Designing a minibinder against a bacterial SpoU-type methyltransferase

The target was a bacterial protein with a SpoU-type tRNA/rRNA methyltransferase domain.

Target sequence: MNRSLKTRDINFIKTILENDPDKIESISLADKKQEKKISQIIALATKNNVKIVFNNALRIEALYFPKEIEDINCLEKILVDKKNPFILILDHVTDPQNLGSILRTSLGANVDAVIVPKKRACHLATSVREVSKGASELLPLVVVSNLRNTVKYLKENFVQVIACSEKANNNYYDADLTGSMAFIFGSEDKGIQPLLEKEADEMIKIPIDSKLESLNVSNATSVILFEAKKQRMVI

The binder was a helical protein of 79 residues.

Starting sequence: MSIREEAKEKLKEARKERKELEKQDKKSKKVKRLLRIVKRMEKKLKRILEQAKGDLDPEQREKNRKGLFMPQIAMPRLQ

Predicted starting complex, target first:
Amino acid sequence: MNRSLKTRDINFIKTILENDPDKIESISLADKKQEKKISQIIALATKNNVKIVFNNALRIEALYFPKEIEDINCLEKILVDKKNPFILILDHVTDPQNLGSILRTSLGANVDAVIVPKKRACHLATSVREVSKGASELLPLVVVSNLRNTVKYLKENFVQVIACSEKANNNYYDADLTGSMAFIFGSEDKGIQPLLEKEADEMIKIPIDSKLESLNVSNATSVILFEAKKQRMVI
Amino acid sequence: MSIREEAKEKLKEARKERKELEKQDKKSKKVKRLLRIVKRMEKKLKRILEQAKGDLDPEQREKNRKGLFMPQIAMPRLQ
């Protein structure tokens, strides 16, 4: 993948400059006095030797080299490099808004990788990258052909797999979410495929008021990932 | 240290930890979880050792070594 993509999102650009400035090919902006947020971007770009091009037709636009999707070899690298992998598995998440939001949350929670299936998932399109506010460029998105086989692979390599299901008896805040973990989330309407759910080592739930059937998947993800982050920080 | 040597050492640790855990209350949710992890570690580490030993052909030995890796996941401990 050698093409550049464009973004005009100030937060996206700032995130990449702060974390991986080499991904920015160039930033175009007007040759004039700049608002505070754009001045901060200029300072970051200059500090990191990122090319600035003046173009009075634009408020701000960056060309960046997008991160490629990963395959299962990315998981091997995580297993070799990390003592306590923190992995997310998404079953049947097809809405770009949900995927982008989950990627953003996952980066914030220090997730090591997000795993999606090749089928019944949305692609890493420009819309997903924009919703993620640049997290898509810093966090591995691993695309696999078979989630059940990938769960077996993770378990075989010492990773505990927890399904997040409303049917679980164990509340998320009572579970030990430390150590080497992968969490499975499913769609709001279909949940997690039965054979995939059965492959998990444990199940946890978010208890919610009976007036509501379920939470949006991106919100449910945030609850679980930040409880796990909290528990991992205390150790 | 080679992958084979790392796997031997970690396998000894896993066996020791499994025996300690088997002395504990097996109804404990924490003990059940740790036993599950340790038993899987033993199984994988034994497989790594067999892959390292079972290569009789120089070309196959090289291919086995390229595909062989040692997970760095921490040994789980009760305390």

The site on the target combined nonpolar side chains (Leu79, Val80, Phe158), acidic ones (Glu76, Glu156, Asp176, Asp201, Glu202), Gln160 and exposed loop backbone. The binder met it with its second and third helices. All structures and binding effects here were computed from modelled interfaces, and none was measured. Mutated positions always belong to the binder.

1. The first design had tryptophan in place of Arg33, leucine in place of Lys44 and isoleucine in place of Gln72. Arg33 had formed a salt bridge with the target's Asp176, Lys44 had hydrogen-bonded to its Asn157, and Gln72 had rested on its Val80. Predicted affinity fell sharply from that of the start, and the complex could not be modelled reliably. Replacing polar side chains with nonpolar ones may have left target groups without partners.

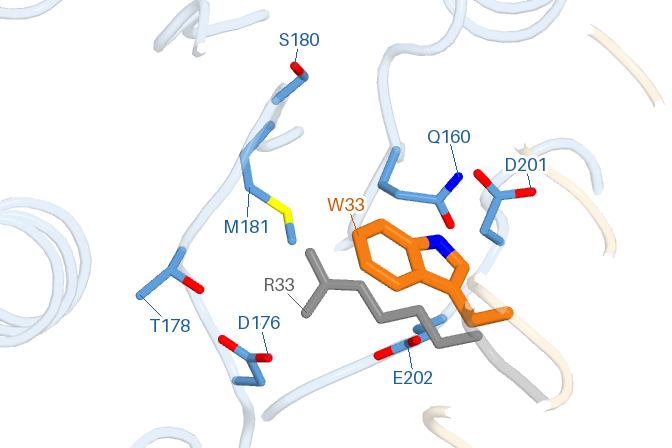
Tryptophan in place of Arg33, overlaid on the earlier pose near the target's Asp176 and Thr178, with the old side chain gray, the new one orange and target residues blue. The close-ups each come from a single predicted structure, whose polar contacts are dashed; the text counts only contacts that most of the models share.

2. Next came lysine in place of Arg33, histidine in place of Ile37 and isoleucine in place of Phe69. Besides pairing with the target's Asp176, Arg33 had bonded to its Thr178 backbone; Ile37 had touched its Gln160, and Phe69 its Glu76, Leu79 and Val80. The set was predicted to impair binding severely. No dependable pose emerged, so keeping a positive charge at position 33 had not been enough to preserve the modelled interface.

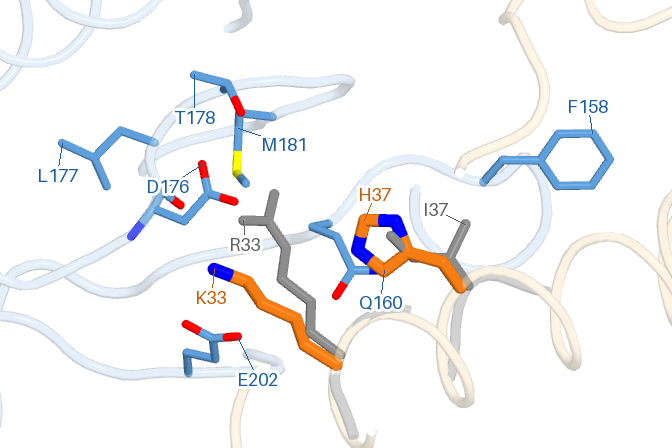
Lysine in place of Arg33 and histidine in place of Ile37, overlaid on the earlier pose by the target's Gln160 and Asp176.

3. This design put isoleucine in place of Arg33, histidine in place of Arg40 and phenylalanine in place of Met70. The arginines had paired with the target's Asp176 and Asp201, respectively, while Met70 had only grazed its Val80. These mutations were expected to hurt greatly. The binder's placement became uncertain, perhaps because it had less positive charge to offer an acidic surface.

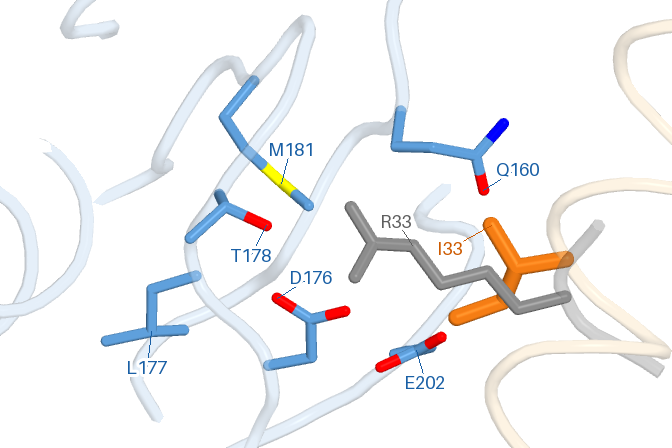
Isoleucine in place of Arg33, overlaid on the earlier pose near the target's Asp176 and Met181.

4. The starting design then received histidine in place of Lys10, proline in place of Lys29 and leucine in place of Phe69. Lys10, in the first helix, had no lasting target contact, Lys29 had brushed the target's Asn170, and Phe69 had lain against its Glu76, Leu79 and Val80. Predicted affinity rose greatly, and this became the running best. In a shifted pose, Pro29 and Lys30 met the target's Asp176 and Ile37 reached its Phe158, while Leu69 only skimmed Val80 and His10 stayed clear. The new seating probably outweighed the loss of some polar bonds, though no single mutation could be credited.

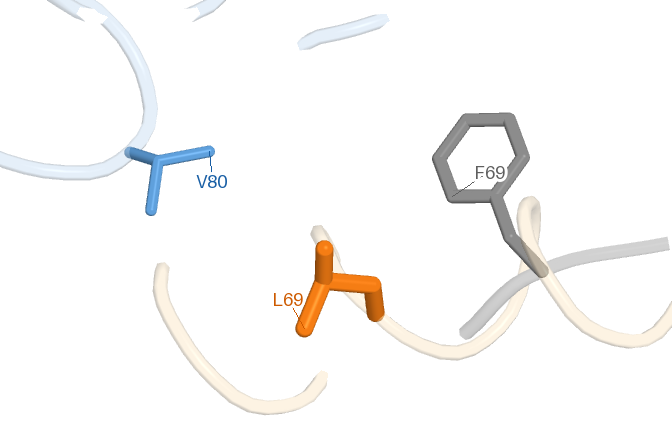
Leucine in place of Phe69 beside the target's Val80, with the old binder overlaid on the new pose.

5. Building on design 4, this one had phenylalanine in place of Arg47, glutamine in place of Met70 and lysine in place of Arg77. Arg47 had made slight contact with the target's Glu156, Met70 had nestled against its Leu79, Val80, Asn157 and Phe158, and Arg77 had bonded to its backbone at Leu79, Val80, Lys82 and Lys83. Binding was predicted to be badly impaired, with no trustworthy pose. Glutamine may have been too polar for that patch, and lysine cannot reproduce arginine's broad spread of hydrogen bond donors.

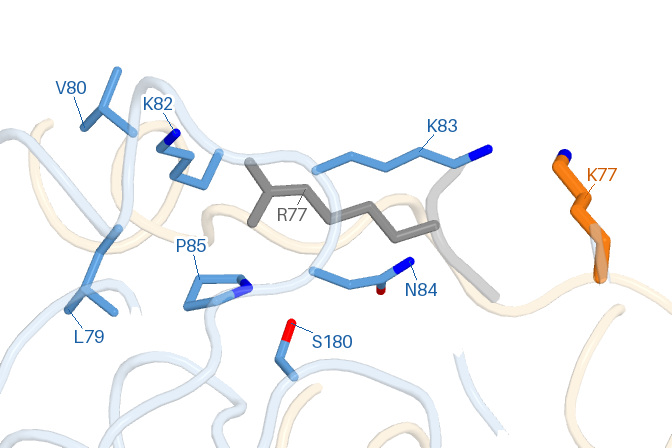
Lysine in place of Arg77, overlaid on the earlier pose by the target's Leu79, Val80, Lys82 and Lys83.

6. Three mutations went into the second helix: leucine in place of Pro29, glutamate in place of Lys30 and glutamine in place of Arg36. Pro29 and Lys30 had leaned on the target's Asp176, and Arg36 had bonded to its Gln160 and paired with its Glu202. A steep fall in predicted affinity followed, and the model could not place the binder with confidence. Glu30 plausibly repelled Asp176, while neutral Gln36 could form no salt bridge.

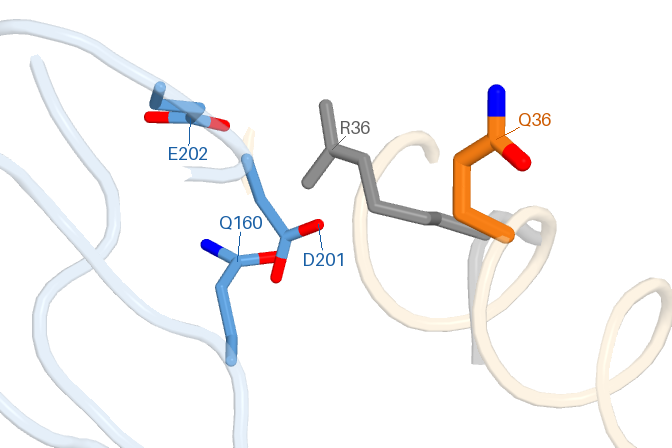
Glutamine in place of Arg36, overlaid on the earlier pose near the target's Gln160, Asp201 and Glu202.

7. Here the binder carried alanine in place of Arg40, serine in place of Lys44 and glutamine in place of Met70. All three old residues had touched the target's Phe158; Arg40 had also paired with its Asp201, and Lys44 had bonded to its Glu156 backbone. The combination was expected to hurt a great deal, and it gave no reliable complex. Long side chains offer carbon surface even when their tips are charged, and shortening them probably uncovered the aromatic ring.

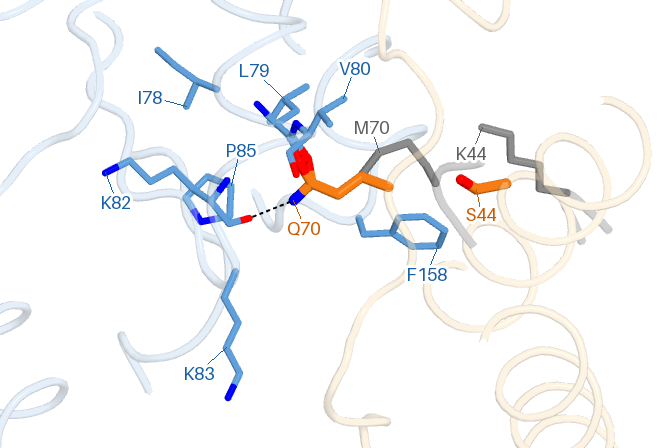
Glutamine in place of Met70 and serine in place of Lys44, with the target's Leu79, Val80 and Phe158.

8. The next design used lysine in place of Arg47, methionine in place of Leu69 and phenylalanine in place of Ile73. Arg47 and Leu69 had lightly touched the target's Glu156 and Val80, respectively, and Ile73 had sat against Val80. Predicted affinity fell, so design 4 remained the running best. The pose moved, with Phe73 reaching the target's Phe158, Ile37 leaving it, and neither Lys47 nor Met69 holding a contact. The bulkier ring may have disturbed the fit.

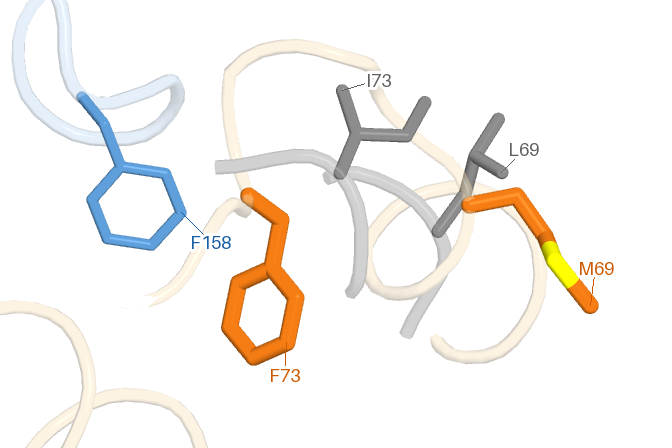
Phenylalanine in place of Ile73 and methionine in place of Leu69, with the target's Phe158 and the old binder overlaid on the new pose.

9. Glutamine in place of Arg33 was combined with isoleucine in place of Met70 and valine in place of Ile73. Arg33 had engaged the target's Gln160, Asp176 and Thr178, Met70 its nonpolar patch, and Ile73 its Val80. This was predicted to impair binding heavily, and the pose was unresolved. A lost charge together with shorter nonpolar side chains may have loosened both helices at once.

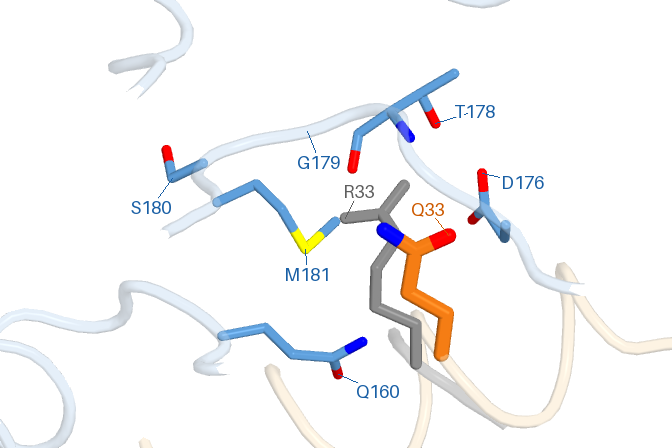
Glutamine in place of Arg33, overlaid on the earlier pose by the target's Gln160, Asp176 and Thr178.

10. This design had lysine in place of Arg33, isoleucine in place of Leu35 and phenylalanine in place of Met41. Arg33 had bonded to the target's Asp176 and Thr178, Leu35 had no regular partner, and Met41 had rested on the target's Phe158. Predicted affinity dropped a long way. Yet Lys33 kept the salt bridge and hydrogen bonds, and Phe41 still met Phe158. Pro29 and Lys30 left Asp176 and Ile37 left Phe158, but the contacts did not clearly explain so large a fall.

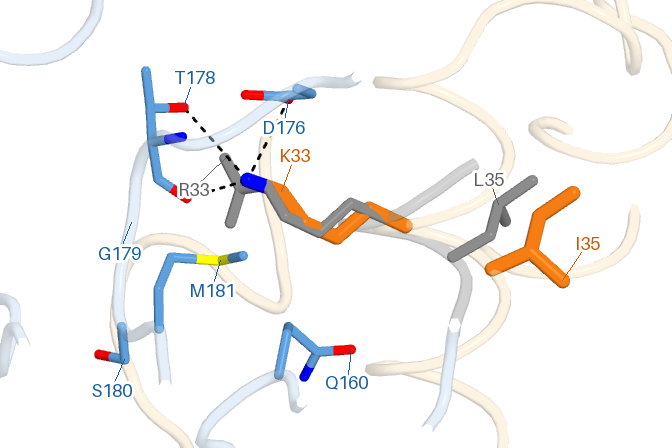
Lysine in place of Arg33 and isoleucine in place of Leu35, with the target's Gln160, Asp176 and Thr178.

11. Tyrosine in place of Arg40 came with phenylalanine in place of Ile73 and glutamine in place of Arg77. The old residues had held the target's Asp201, its Val80 and its backbone around Lys82, in that order. Together the mutations were expected to hurt severely. No pose was convincing, possibly because each helix had given up an arginine that helped position it.

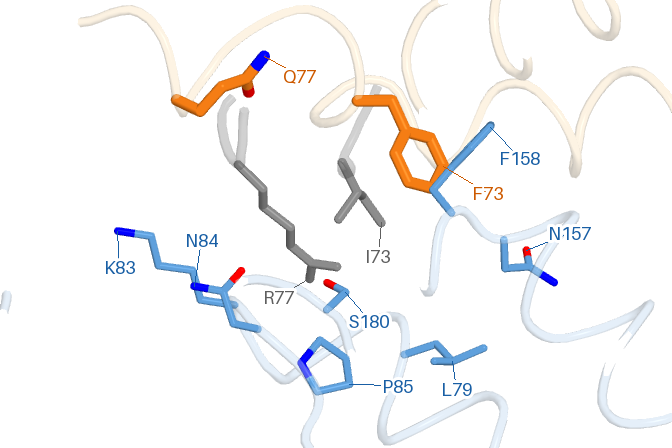
Glutamine in place of Arg77 and phenylalanine in place of Ile73, overlaid on the earlier pose near the target's Leu79, Lys83 and Phe158.

12. Design 4 next took valine in place of Ile37, aspartate in place of Lys44 and isoleucine in place of Ala74. Each old residue had bordered the target's Phe158, and Lys44 had also bonded to its Glu156 backbone. Predicted affinity fell steeply, leaving the binder without a well-supported position. Aspartate was probably a poor neighbour for acidic Glu156, and the size changes may have spoiled the fit around the ring.

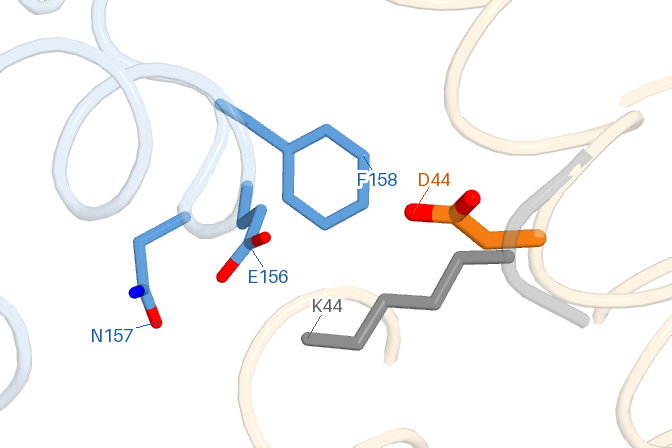
Aspartate in place of Lys44 near the target's Glu156, Asn157 and Phe158.

13. The third helix received histidine in place of Asn64, glutamine in place of Gly67 and valine in place of Pro71. Only Pro71 had kept a target contact, with Phe158. The set was predicted to improve binding and became the running best. Val71 stayed on Phe158, while His64 and Gln67 had no steady partners. Elsewhere Lys66 gained a salt bridge with the target's Glu76, and Arg77 traded its bond to the Val80 backbone for one to Ser180. Since glycine and proline tend to destabilise helices, the benefit may have come from a steadier helix.

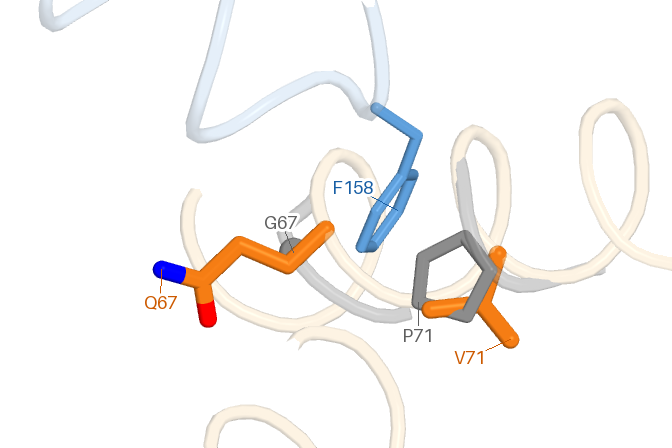
Valine in place of Pro71 and glutamine in place of Gly67, with the target's Phe158.

14. Starting from design 13, this one put proline in place of Arg33, isoleucine in place of Met41 and valine in place of Lys44. Arg33 had bonded to the target's Asp176 and Thr178, the other two had touched its Phe158, and Lys44 had bonded to its Glu156 backbone. Predicted affinity was essentially unchanged, and the mutations were not kept. Pro33 only brushed the target's Gln160 and Glu202, while Ile41 and Val44 stayed on Phe158 and Leu69 settled on Val80. Nonpolar packing may have offset the lost polar bonds, so Arg33 was dispensable in this setting.

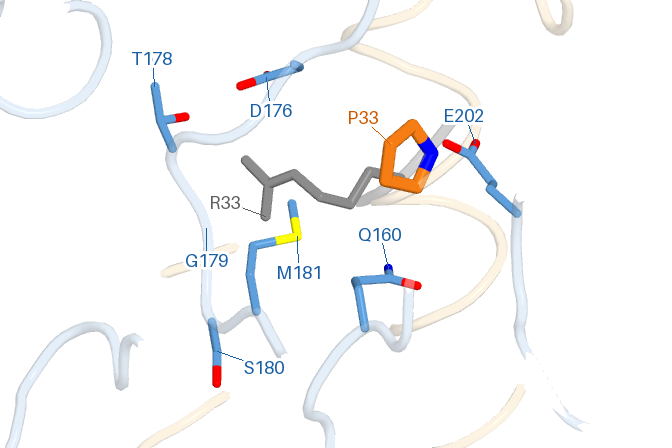
Proline in place of Arg33, with the target's Gln160, Asp176, Thr178 and Glu202.

15. The running best was given arginine in place of Pro29, tyrosine in place of Arg36 and phenylalanine in place of Ile73. Pro29 had touched the target's Asp176, Arg36 its Gln160, Asp201 and Glu202, and Ile73 its Val80. The result was a large fall in predicted affinity. Arg29 bonded to the target backbone from Tyr173 to Ala175, Tyr36 bonded to Asp201, and Phe73 stayed on Val80. The new hydrogen bonds apparently could not repay the lost salt bridges of Arg36 with Glu202 and Arg40 with Asp201.

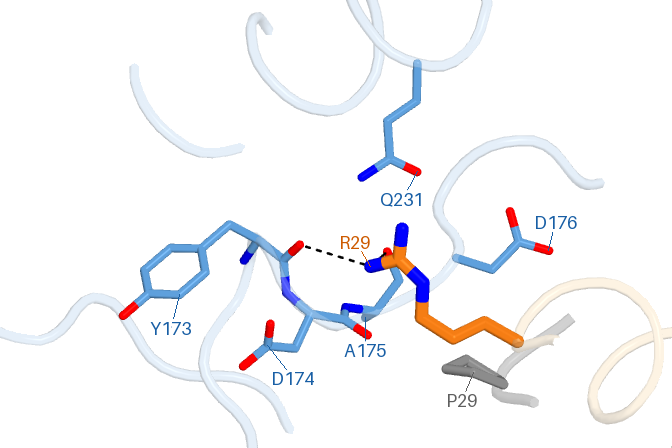
Arginine in place of Pro29 beside the target's Tyr173, Asp174, Ala175 and Asp176.

16. Tyrosine in place of Arg36 was also tried with valine in place of Ile37 and valine in place of Ala74. Arg36 had paired with the target's Glu202, Ile37 had lain on its Phe158 and Gln160, and Ala74 on Phe158. This combination was expected to hurt. Val74 kept its contact, but the shorter Val37 scarcely reached Phe158. Tyr36 again bonded to Asp201 while Arg40 lost its salt bridge there, suggesting that tyrosine competed for that acid.

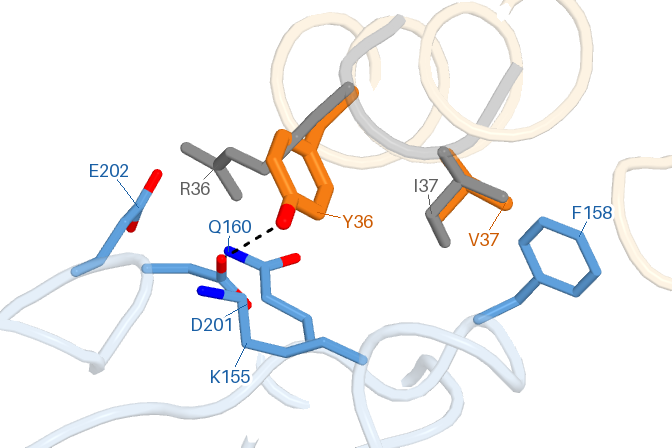
Tyrosine in place of Arg36 and valine in place of Ile37, with the target's Phe158, Gln160, Asp201 and Glu202.

Design 13 was the best overall, with a confidently modelled interface and a predicted affinity far above that of the start. It carried His10, Pro29 and Leu69 from design 4, plus His64, Gln67 and Val71.

Final sequence: MSIREEAKEHLKEARKERKELEKQDKKSPKVKRLLRIVKRMEKKLKRILEQAKGDLDPEQREKHRKQLLMVQIAMPRLQ

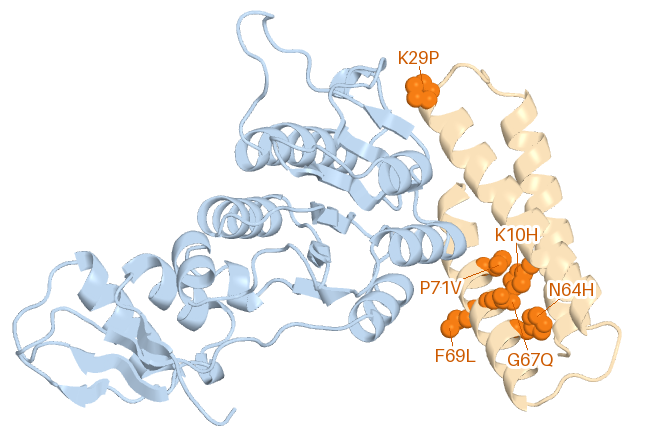
The whole final complex, with the target pale blue, the binder pale orange and side chains that differ from the start as orange spheres.

The predictions favored a binder that surrounded the target's Phe158 with nonpolar surface from Ile37, Met41, Val71 and Ala74, while Met70 and Ile73 covered the target's Leu79 and Val80. Around this core they favored Arg36 and Arg40 facing the target's Glu202 and Asp201, Lys66 facing its Glu76, and Arg77 bonding to its backbone near Lys82. At the target's Asp176, the best design used Pro29, Lys30 and Arg33, although Arg33 and Lys44 could be given up in one combination that kept Phe158 covered.

The predictions argued against acidic residues at binder positions 30 and 44, neutral ones at 36 and 40, glutamine at 70, phenylalanine at 73 and any tested substitute for Arg77. Because every design changed several residues together, these preferences remained inferences from combinations.